Designing a nanobody against a TfoX N-terminal domain-containing protein

The target is a TfoX N-terminal domain-containing protein from Rhodospirillales.

Target sequence: MAVSKDYLDWLCERLEPLGPITPRRMFSGAGLFIDGAMFGIVLNDTLYWKSDALTAAQFDAADCAPFSYQKKTGTTIVAALRKCPDEAFDEDDLLLDWARLGLEAGRRAALKKAARKARTKKPSAKASRAKKVKTKP

Starting nanobody, numbered sequentially along the chain: EVQLVESGGGLVQAGGSLRLFCAASGFDVDDEYMAWLRQAPGKRREWVALITDDDIPLYADSVKDRFTISRDNAKNTVSLQMNSLKPEDTAIYFCARIRNGDVDLWGQGTQVTVSS

Modelled complex:
Amino acid sequence: MAVSKDYLDWLCERLEPLGPITPRRMFSGAGLFIDGAMFGIVLNDTLYWKSDALTAAQFDAADCAPFSYQKKTGTTIVAALRKCPDEAFDEDDLLLDWARLGLEAGRRAALKKAARKARTKKPSAKASRAKKVKTKP
Amino acid sequence: EVQLVESGGGLVQAGGSLRLFCAASGFDVDDEYMAWLRQAPGKRREWVALITDDDIPLYADSVKDRFTISRDNAKNTVSLQMNSLKPEDTAIYFCARIRNGDVDLWGQGTQVTVSS
Repeated sequence: MAVSKDYLDWLCERLEPLGPITPRRMFSGAGLFIDGAMFGIVLNDTLYWKSDALTAAQFDAADCAPFSYQKKTGTTIVAALRKCPDEAFDEDDLLLDWARLGLEAGRRAALKKAARKARTKKPSAKASRAKKVKTKP
Repeated sequence: EVQLVESGGGLVQAGGSLRLFCAASGFDVDDEYMAWLRQAPGKRREWVALITDDDIPLYADSVKDRFTISRDNAKNTVSLQMNSLKPEDTAIYFCARIRNGDVDLWGQGTQVTVSS
């Protein structure tokens, strides 16, 4: 099931004050990005915000259920995604407040990923080059 | 050169399990939306599972209770754990990179055959 273009356009228009949003479509939904950080995702016409440990209490207080899958072995929780409360769609300011929490979490996730990637990038190649330069007759 | 190579396919009895692997070269799987698609004999290619670049897994309804997609950034691989396999899961399984909602890069595919 593809996400409706009209719904994405409507949503991105309402969220425009956050900054330039890039939707990235996928088979059953679309991720919402600002500067390469995903801050929300639409899955089967349901909007979810990114969340992490720093924002979880605010989502918990509003009973924003995490996205989940029913596996044969039990429920698998995707704690990084929290359902947007229905009442947030009633007012643009409410929607933006929730979206800003998603953006904070999304930016932290993007920074954590960039830091992890820098640590794994070619450490042995750099060590070999530095060692080779030092031992050059 | 950019490529994807699938492995791990084979013959398994219904109710069994199989794990597929996709090795990527020429790019980092950590930066991409990666997916598994499948094509059964005489059918159109259909999506099976996708993992976002920040590790959010997505599944087709027919497999969401049985399959698990994961990524290993150290090995630059994506895998698909397939449990409780059914004969209707018989297909060629393809690893894919997704950009702008479309498959941008395909693997050659690996055959999975589930016997009754």

Every structure and outcome here comes from computational prediction and scoring of the interface, and none has been measured.

Step 1. What happens when the nanobody's Asp30 goes to Trp in CDR1 and Leu58 to Pro in CDR2?

Prediction: Binding is expected to be far weaker, and no reliable pose emerges. Asp30 had a salt bridge to the target's Arg116 and a backbone hydrogen bond to Lys113, while Leu58 lay against the target's Met26 and Leu43. Trp removes the charge and Pro constrains the backbone, so either could be responsible. The starting design remains the template, the best design so far.

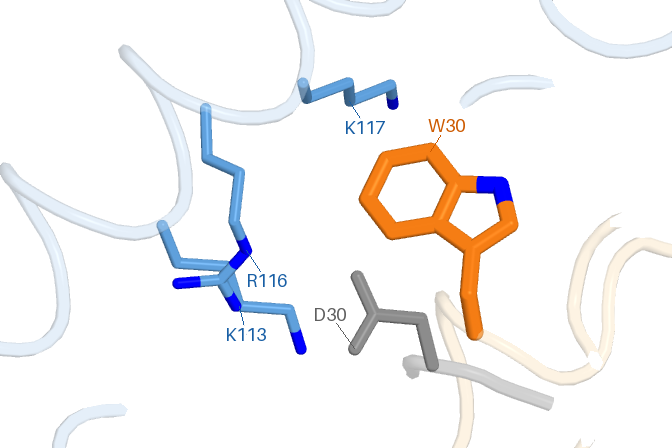
Asp30 to Trp near the target's Lys113, Arg116 and Lys117, with the old side chain gray, the new one orange and target residues blue. Dashes in these pictures mark polar contacts in a single prediction; the text goes by what most predictions agree on, which may be fewer bonds.

Step 2. How does the design respond to Asp30 to Glu, with Pro57 to Asp in CDR2?

Prediction: The variant outperforms the template in silico and replaces it. Glu30 keeps the salt bridge to the target's Arg116 but drops the bond to Lys113. Pro57 had a backbone hydrogen bond to the target's Tyr69, which Asp57 only grazes. Elsewhere, the nanobody's Leu58, Ser84 and Asn100 gain contacts with the target's Phe67, Lys72 and Gly36 respectively, while its Asp65 and Arg66 lose contacts with Lys72. The gain may come from this resettling, and neither mutation can be credited alone.

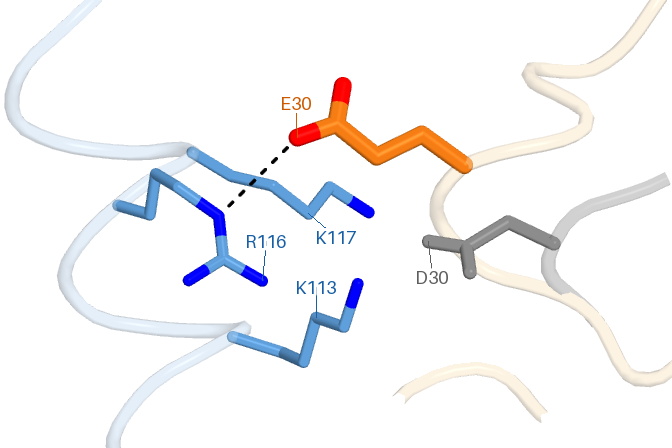
Asp30 to Glu beside the target's Lys113, Arg116 and Lys117.

Step 3. What about Asp57 to Ile, together with Ile98 to Leu in CDR3?

Prediction: Computed binding is improved, and both mutations join the template. Ile57 lightly touches the target's Val78 as well as Tyr69. Leu98 brushes the target's Met26, where Ile98 had no steady partner. Nonpolar side chains plausibly suit these nonpolar neighbors, although such faint contacts explain little.

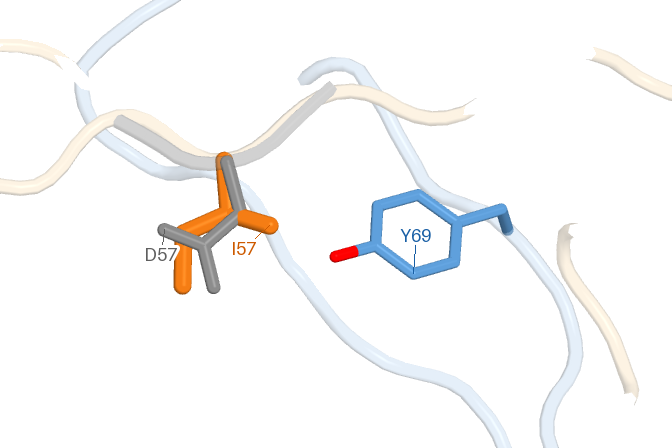
Asp57 to Ile next to the target's Tyr69.

Step 4. What does Glu32 to Tyr do in CDR1?

Prediction: This mutation is expected to enhance affinity, and it enters the template. Glu32 only skimmed the target's Lys113, and Tyr32 has no steady target contact at all. The nanobody's Leu58 does gain packing against the target's Leu43. The benefit may be indirect, perhaps through the shape of CDR1, but the contacts do not settle it.

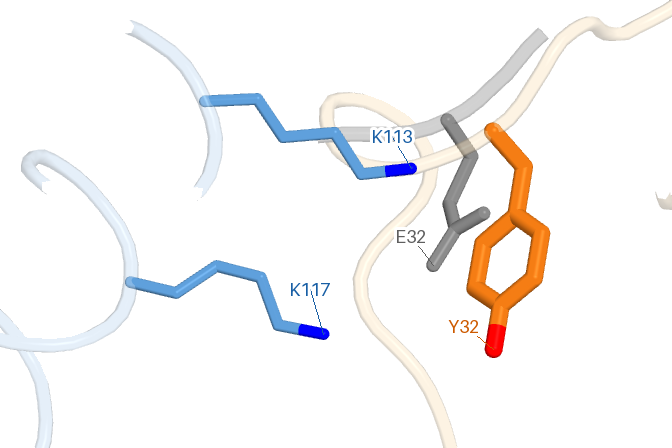
Glu32 to Tyr, with the target's Lys113 and Lys117.

Step 5. Does Asp53 to Asn, in CDR2, make a difference?

Prediction: Modelled binding is about the same, so the template keeps Asp53. Its salt bridge to the target's Lys113 gives way to a hydrogen bond from Asn53 to the backbone of Ala109. Meanwhile the nanobody's Asp28 pairs with the target's Arg116, and its Asp31 settles against Lys113. These new contacts may make up for the lost charge pair.

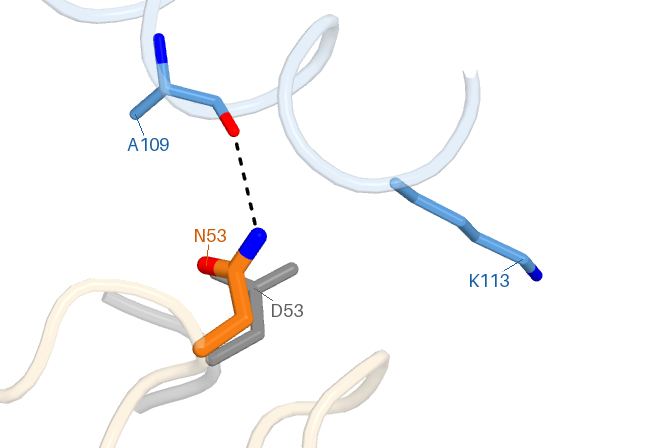
Asp53 to Asn near the target's Ala109 and Lys113.

Step 6. What comes of Asn100 to Ser in CDR3?

Prediction: Computed binding is essentially unchanged, and the template stays. Asn100 rests against the target's Gly36, whereas the smaller Ser makes only glancing contact with Arg24, Phe33 and Gly36. The Asn side chain seems to contribute little that Ser cannot.

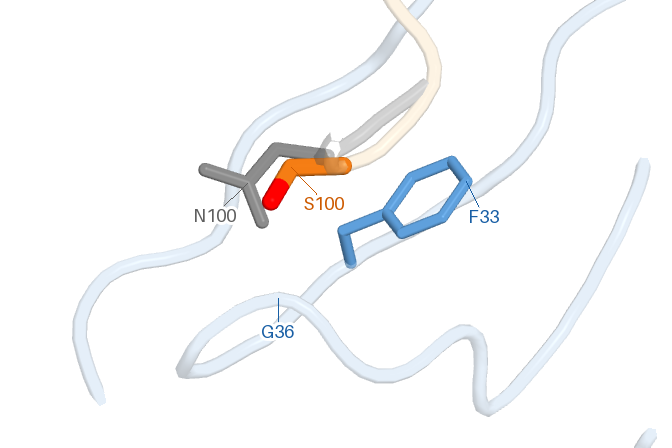
Asn100 to Ser by the target's Phe33 and Gly36.

Step 7. How does Ile56 to Lys in CDR2 fare alongside Gly101 to Phe in CDR3?

Prediction: The variant is predicted to bind far worse, with no dependable pose, and is dropped. Ile56 nestled against the target's Lys50, Ala80 and Leu81, so Lys would bring a positive charge to a largely nonpolar spot beside another lysine. Gly101 lay just within reach of the target's Arg24, Met26 and Phe33, where a ring may not fit. Either could disrupt the complex.

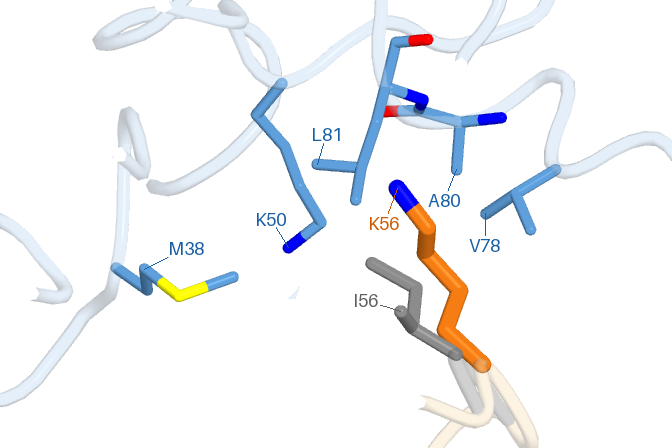
Ile56 to Lys, laid onto the earlier design's pose, among the target's Met38, Lys50, Val78, Ala80 and Leu81.

Step 8. What if CDR2 takes Leu50 to Phe and Leu58 to Met?

Prediction: Predicted binding is sharply reduced, and both leucines stay. Phe50 meets the target's Phe27, as Leu50 did. Met58 keeps the target's Phe27 and Leu43 but trades its Phe67 for Ile41. The nanobody's Ile57 also loses a backbone hydrogen bond that it makes to the target's Tyr69 in the template. Both replacements are hydrophobic, which suggests that shape matters on this patch, though the contacts hardly account for so large a drop.

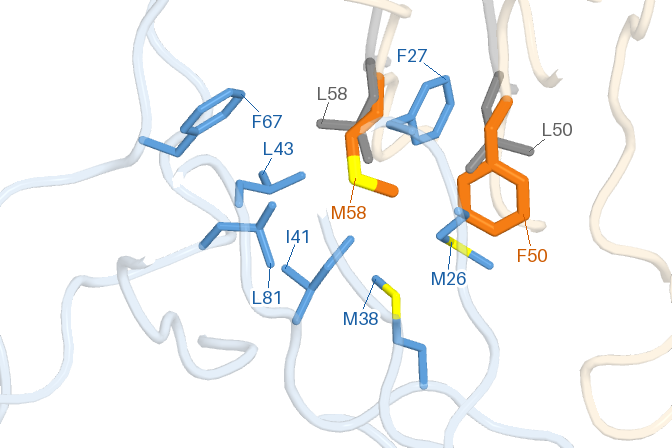
Leu58 to Met and Leu50 to Phe, with the target's Met26, Phe27, Met38, Ile41, Leu43, Phe67 and Leu81.

Step 9. What follows from Asn100 to Gly and Gly101 to Glu?

Prediction: This pair underperforms the template by a wide margin in silico and is discarded. Gly100 loses touch with the target. Glu101 makes more contact than Gly did, lying against the target's Arg24 and Arg25 and hydrogen bonding to the Arg25 backbone. But the pose shifts, and the nanobody's Trp47, Ile56 and Leu58 lose the target's Met26, Ala80 and Phe67 respectively. The new polar contact may come at the expense of the hydrophobic fit.

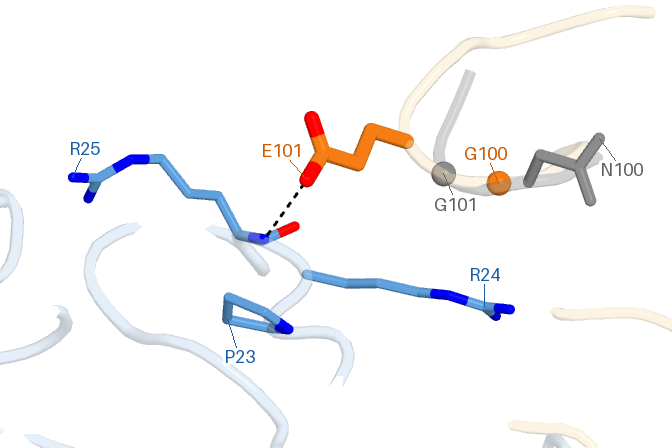
Gly101 to Glu and Asn100 to Gly, with the old binder laid onto the new pose, near the target's Pro23, Arg24 and Arg25.

Step 10. What is the effect of Tyr33 to Phe in CDR1 and Tyr59 to Arg in CDR2?

Prediction: Modelled binding is weaker, so the template holds. The nanobody's new Phe33 still meets the target's Phe33 and adds Met38. Tyr59 lay against the target's Tyr69 and Lys71; Arg59 keeps Tyr69 but puts a positive charge close to Lys71. The nanobody's framework residues Lys64, Phe67 and Thr68 all lose their hydrogen bonds to that lysine. Disturbing this network is a plausible cause, though the mutations were not tested separately.

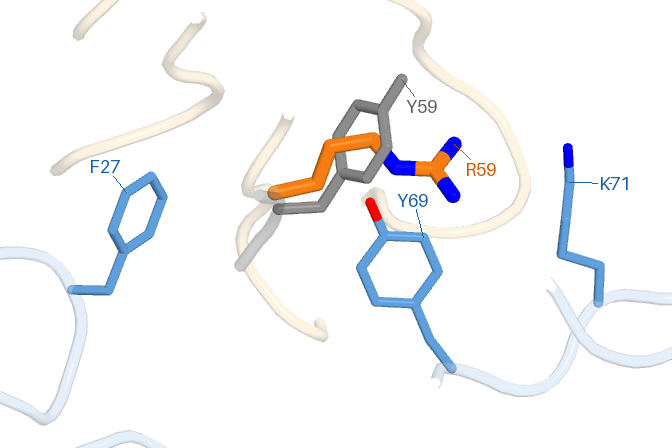
Tyr59 to Arg near the target's Phe27, Tyr69 and Lys71.

Step 11. How do Leu98 to Gln and Asn100 to Gly work together?

Prediction: The pair scores about level with the template in silico and is not adopted. Gln98 brushes the target's Met26 just as Leu did. Gly100 exchanges the packing against the target's Gly36 for faint contacts with Arg24, Phe33 and Gly36. Both positions appear tolerant, and position 98 does not seem to need a hydrophobic side chain.

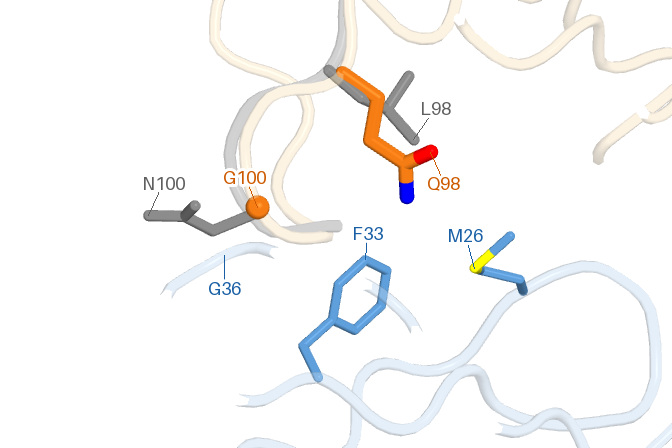
Asn100 to Gly and Leu98 to Gln, with the target's Met26, Phe33 and Gly36.

Step 12. What happens with Tyr59 to Val and Asn100 to Leu?

Prediction: These mutations are expected to reduce affinity and are left behind. Val59 only grazes the target's Phe27 and Tyr69, and Leu100 only grazes Arg24 and Gly36. The same framework hydrogen bonds to the target's Lys71 disappear as in step 10. Since Val is uncharged, repulsion cannot explain both cases. More likely, the Tyr59 ring helps hold Lys71 in place.

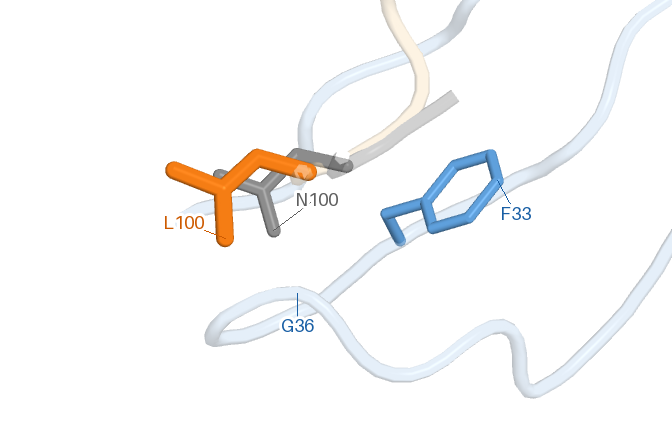
Asn100 to Leu beside the target's Phe33 and Gly36.

Step 13. Where do Ile56 to Val and, in CDR3, Asp102 to Tyr lead?

Prediction: Computed binding is much weaker, and the template is retained. The shorter Val56 keeps the target's Lys50 and Leu81 but loses Ala80. Tyr102 still lies against the target's Arg24, with a hydrogen bond replacing Asp102's salt bridge. The nanobody's Ile57 loses its bond to the target's Tyr69, and Leu58 comes away from Leu43. Looser CDR2 packing and the missing charge could both contribute.

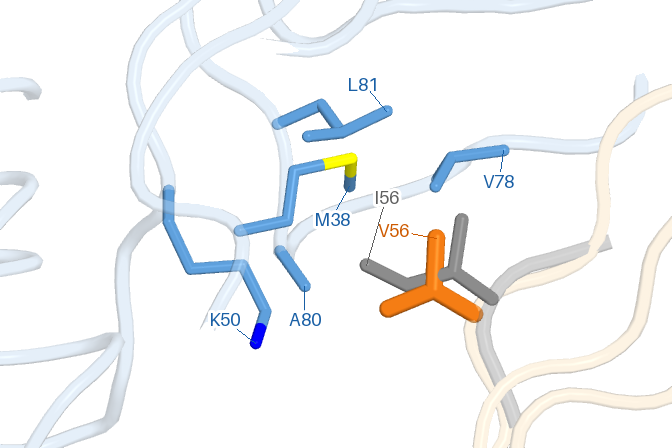
Ile56 to Val among the target's Met38, Lys50, Val78, Ala80 and Leu81.

Step 14. What about Asp31 to Trp in CDR1, combined with Ile56 to Met?

Prediction: There is no real change in predicted binding, and neither is kept. Trp31 gives up Asp31's salt bridge to the target's Arg116, retains the backbone hydrogen bond to Lys113, and spreads across Lys113, Arg116, Lys117 and Thr120. Met56 preserves all of Ile56's partners and adds the target's Val78. The extra packing may offset the lost charge pair, and position 56 seems to accept a longer hydrophobic chain.

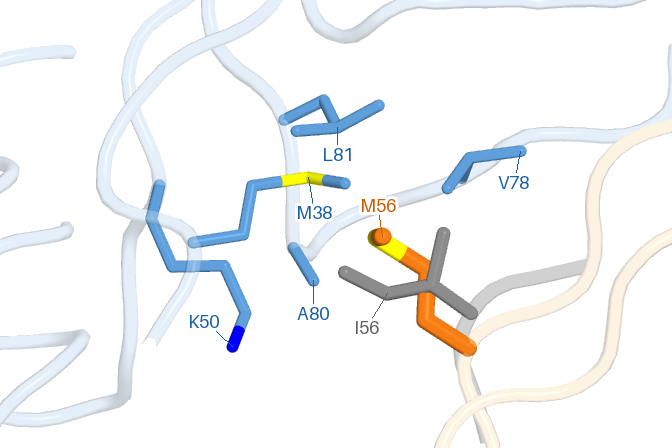
Ile56 to Met, with the target's Met38, Lys50, Val78, Ala80 and Leu81.

Step 15. How does CDR1 respond to Glu30 to Arg and Tyr33 to Pro?

Prediction: The variant is predicted to bind worse, so the template stands. Arg30 still lies along the target's Arg116 and gains a backbone hydrogen bond to it, but like charges now meet where Glu30 had a salt bridge. Pro33 has no steady contact, whereas Tyr33 leaned on the target's Phe33. Repulsion and the missing ring are both reasonable suspects.

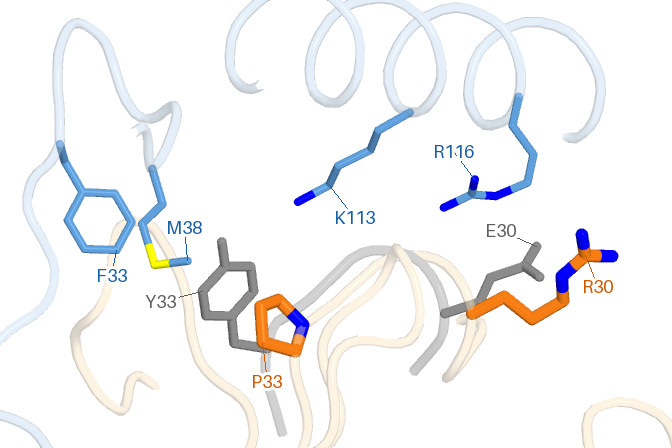
Glu30 to Arg and Tyr33 to Pro, with the target's Phe33, Met38, Lys113 and Arg116.

Step 16. What do Leu98 to Met and Val103 to Ile do in CDR3?

Prediction: Modelled affinity stays about where it was, as does the template. Met98 touches the target's Met26 as lightly as Leu did and also brushes Phe33. Neither Val nor Ile at 103 has a steady target contact. Conservative swaps at the edge of the interface probably have little to act on.

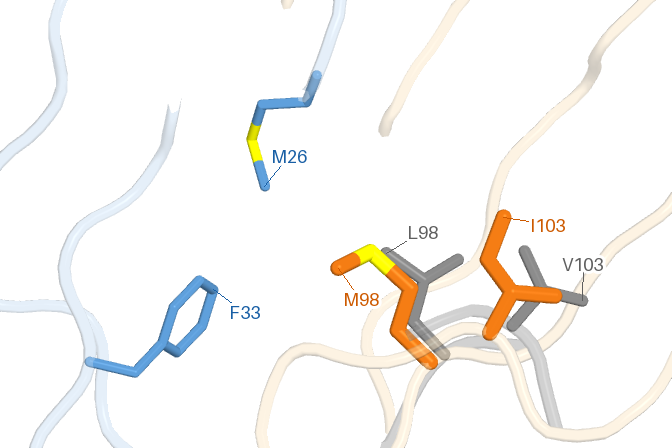
Leu98 to Met and Val103 to Ile, with the target's Met26 and Phe33.

Step 17. What results from Asn100 to Gly with Val103 to Pro?

Prediction: Predicted binding is effectively unchanged, and the template is kept. Gly100 skims the target's Arg24, Phe33 and Gly36, and Pro103 stays clear of the target. The nanobody's Asp102 loses its salt bridge to Arg24 at no evident cost, so that bridge alone is unlikely to explain step 13. Gly100 is tolerated here and in step 11, which points toward Glu101 as the main problem in step 9.

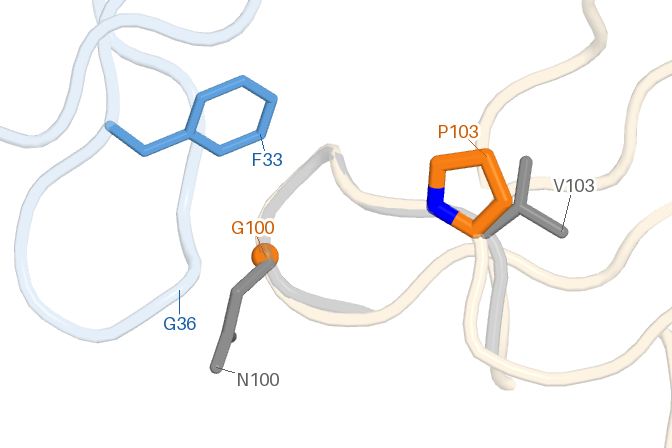
Asn100 to Gly and Val103 to Pro, with the target's Phe33 and Gly36.

The best design overall is the template from step 4. It differs from the start by Asp30 to Glu, Glu32 to Tyr, Pro57 to Ile and Ile98 to Leu. It is predicted to bind far better than the starting nanobody, and its interface is modelled with confidence.

Final sequence: EVQLVESGGGLVQAGGSLRLFCAASGFDVEDYYMAWLRQAPGKRREWVALITDDDIILYADSVKDRFTISRDNAKNTVSLQMNSLKPEDTAIYFCARLRNGDVDLWGQGTQVTVSS

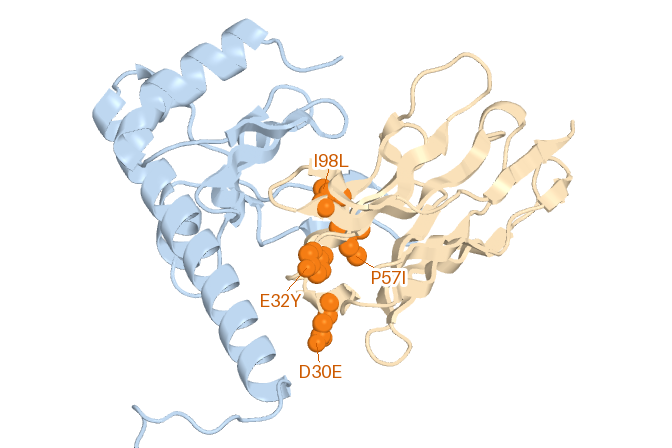
The whole final complex, with the target pale blue, the nanobody pale orange and the side chains that differ from the start as orange spheres.

So what does this target want from a binder? The predictions favor a closely fitted hydrophobic center. The nanobody's Trp47, Leu50 and Leu58 together cover the target's Met26, Phe27, Leu43 and Phe67, and an aromatic ring at position 33 meets the target's Phe33. Position 56 suits Ile or Met, long enough to reach the target's Ala80 as well as Leu81. Tyr59 lies against the target's Tyr69 and Lys71 and appears to support the framework's hydrogen bonds to that lysine. The best design also has Ile57, Leu98 and Tyr32, the last with no steady target contact.

Around this center, the predictions favor acidic side chains facing the target's basic ones: Glu30 and Asp31 at Arg116, Asp53 at Lys113, Asp54 at Lys50 and Asp102 at Arg24. Individual salt bridges seem dispensable at 31, 53 and 102, and positions 98, 100 and 103 leave room for variation.

Most mutations came in pairs, so the cautions are inferences. The predictions favor keeping Gly101, both leucines at 50 and 58, and the rings at 33 and 59. They argue against shortening Ile56, and against positive charge at 30, 56 or 59, where the target already presents its own.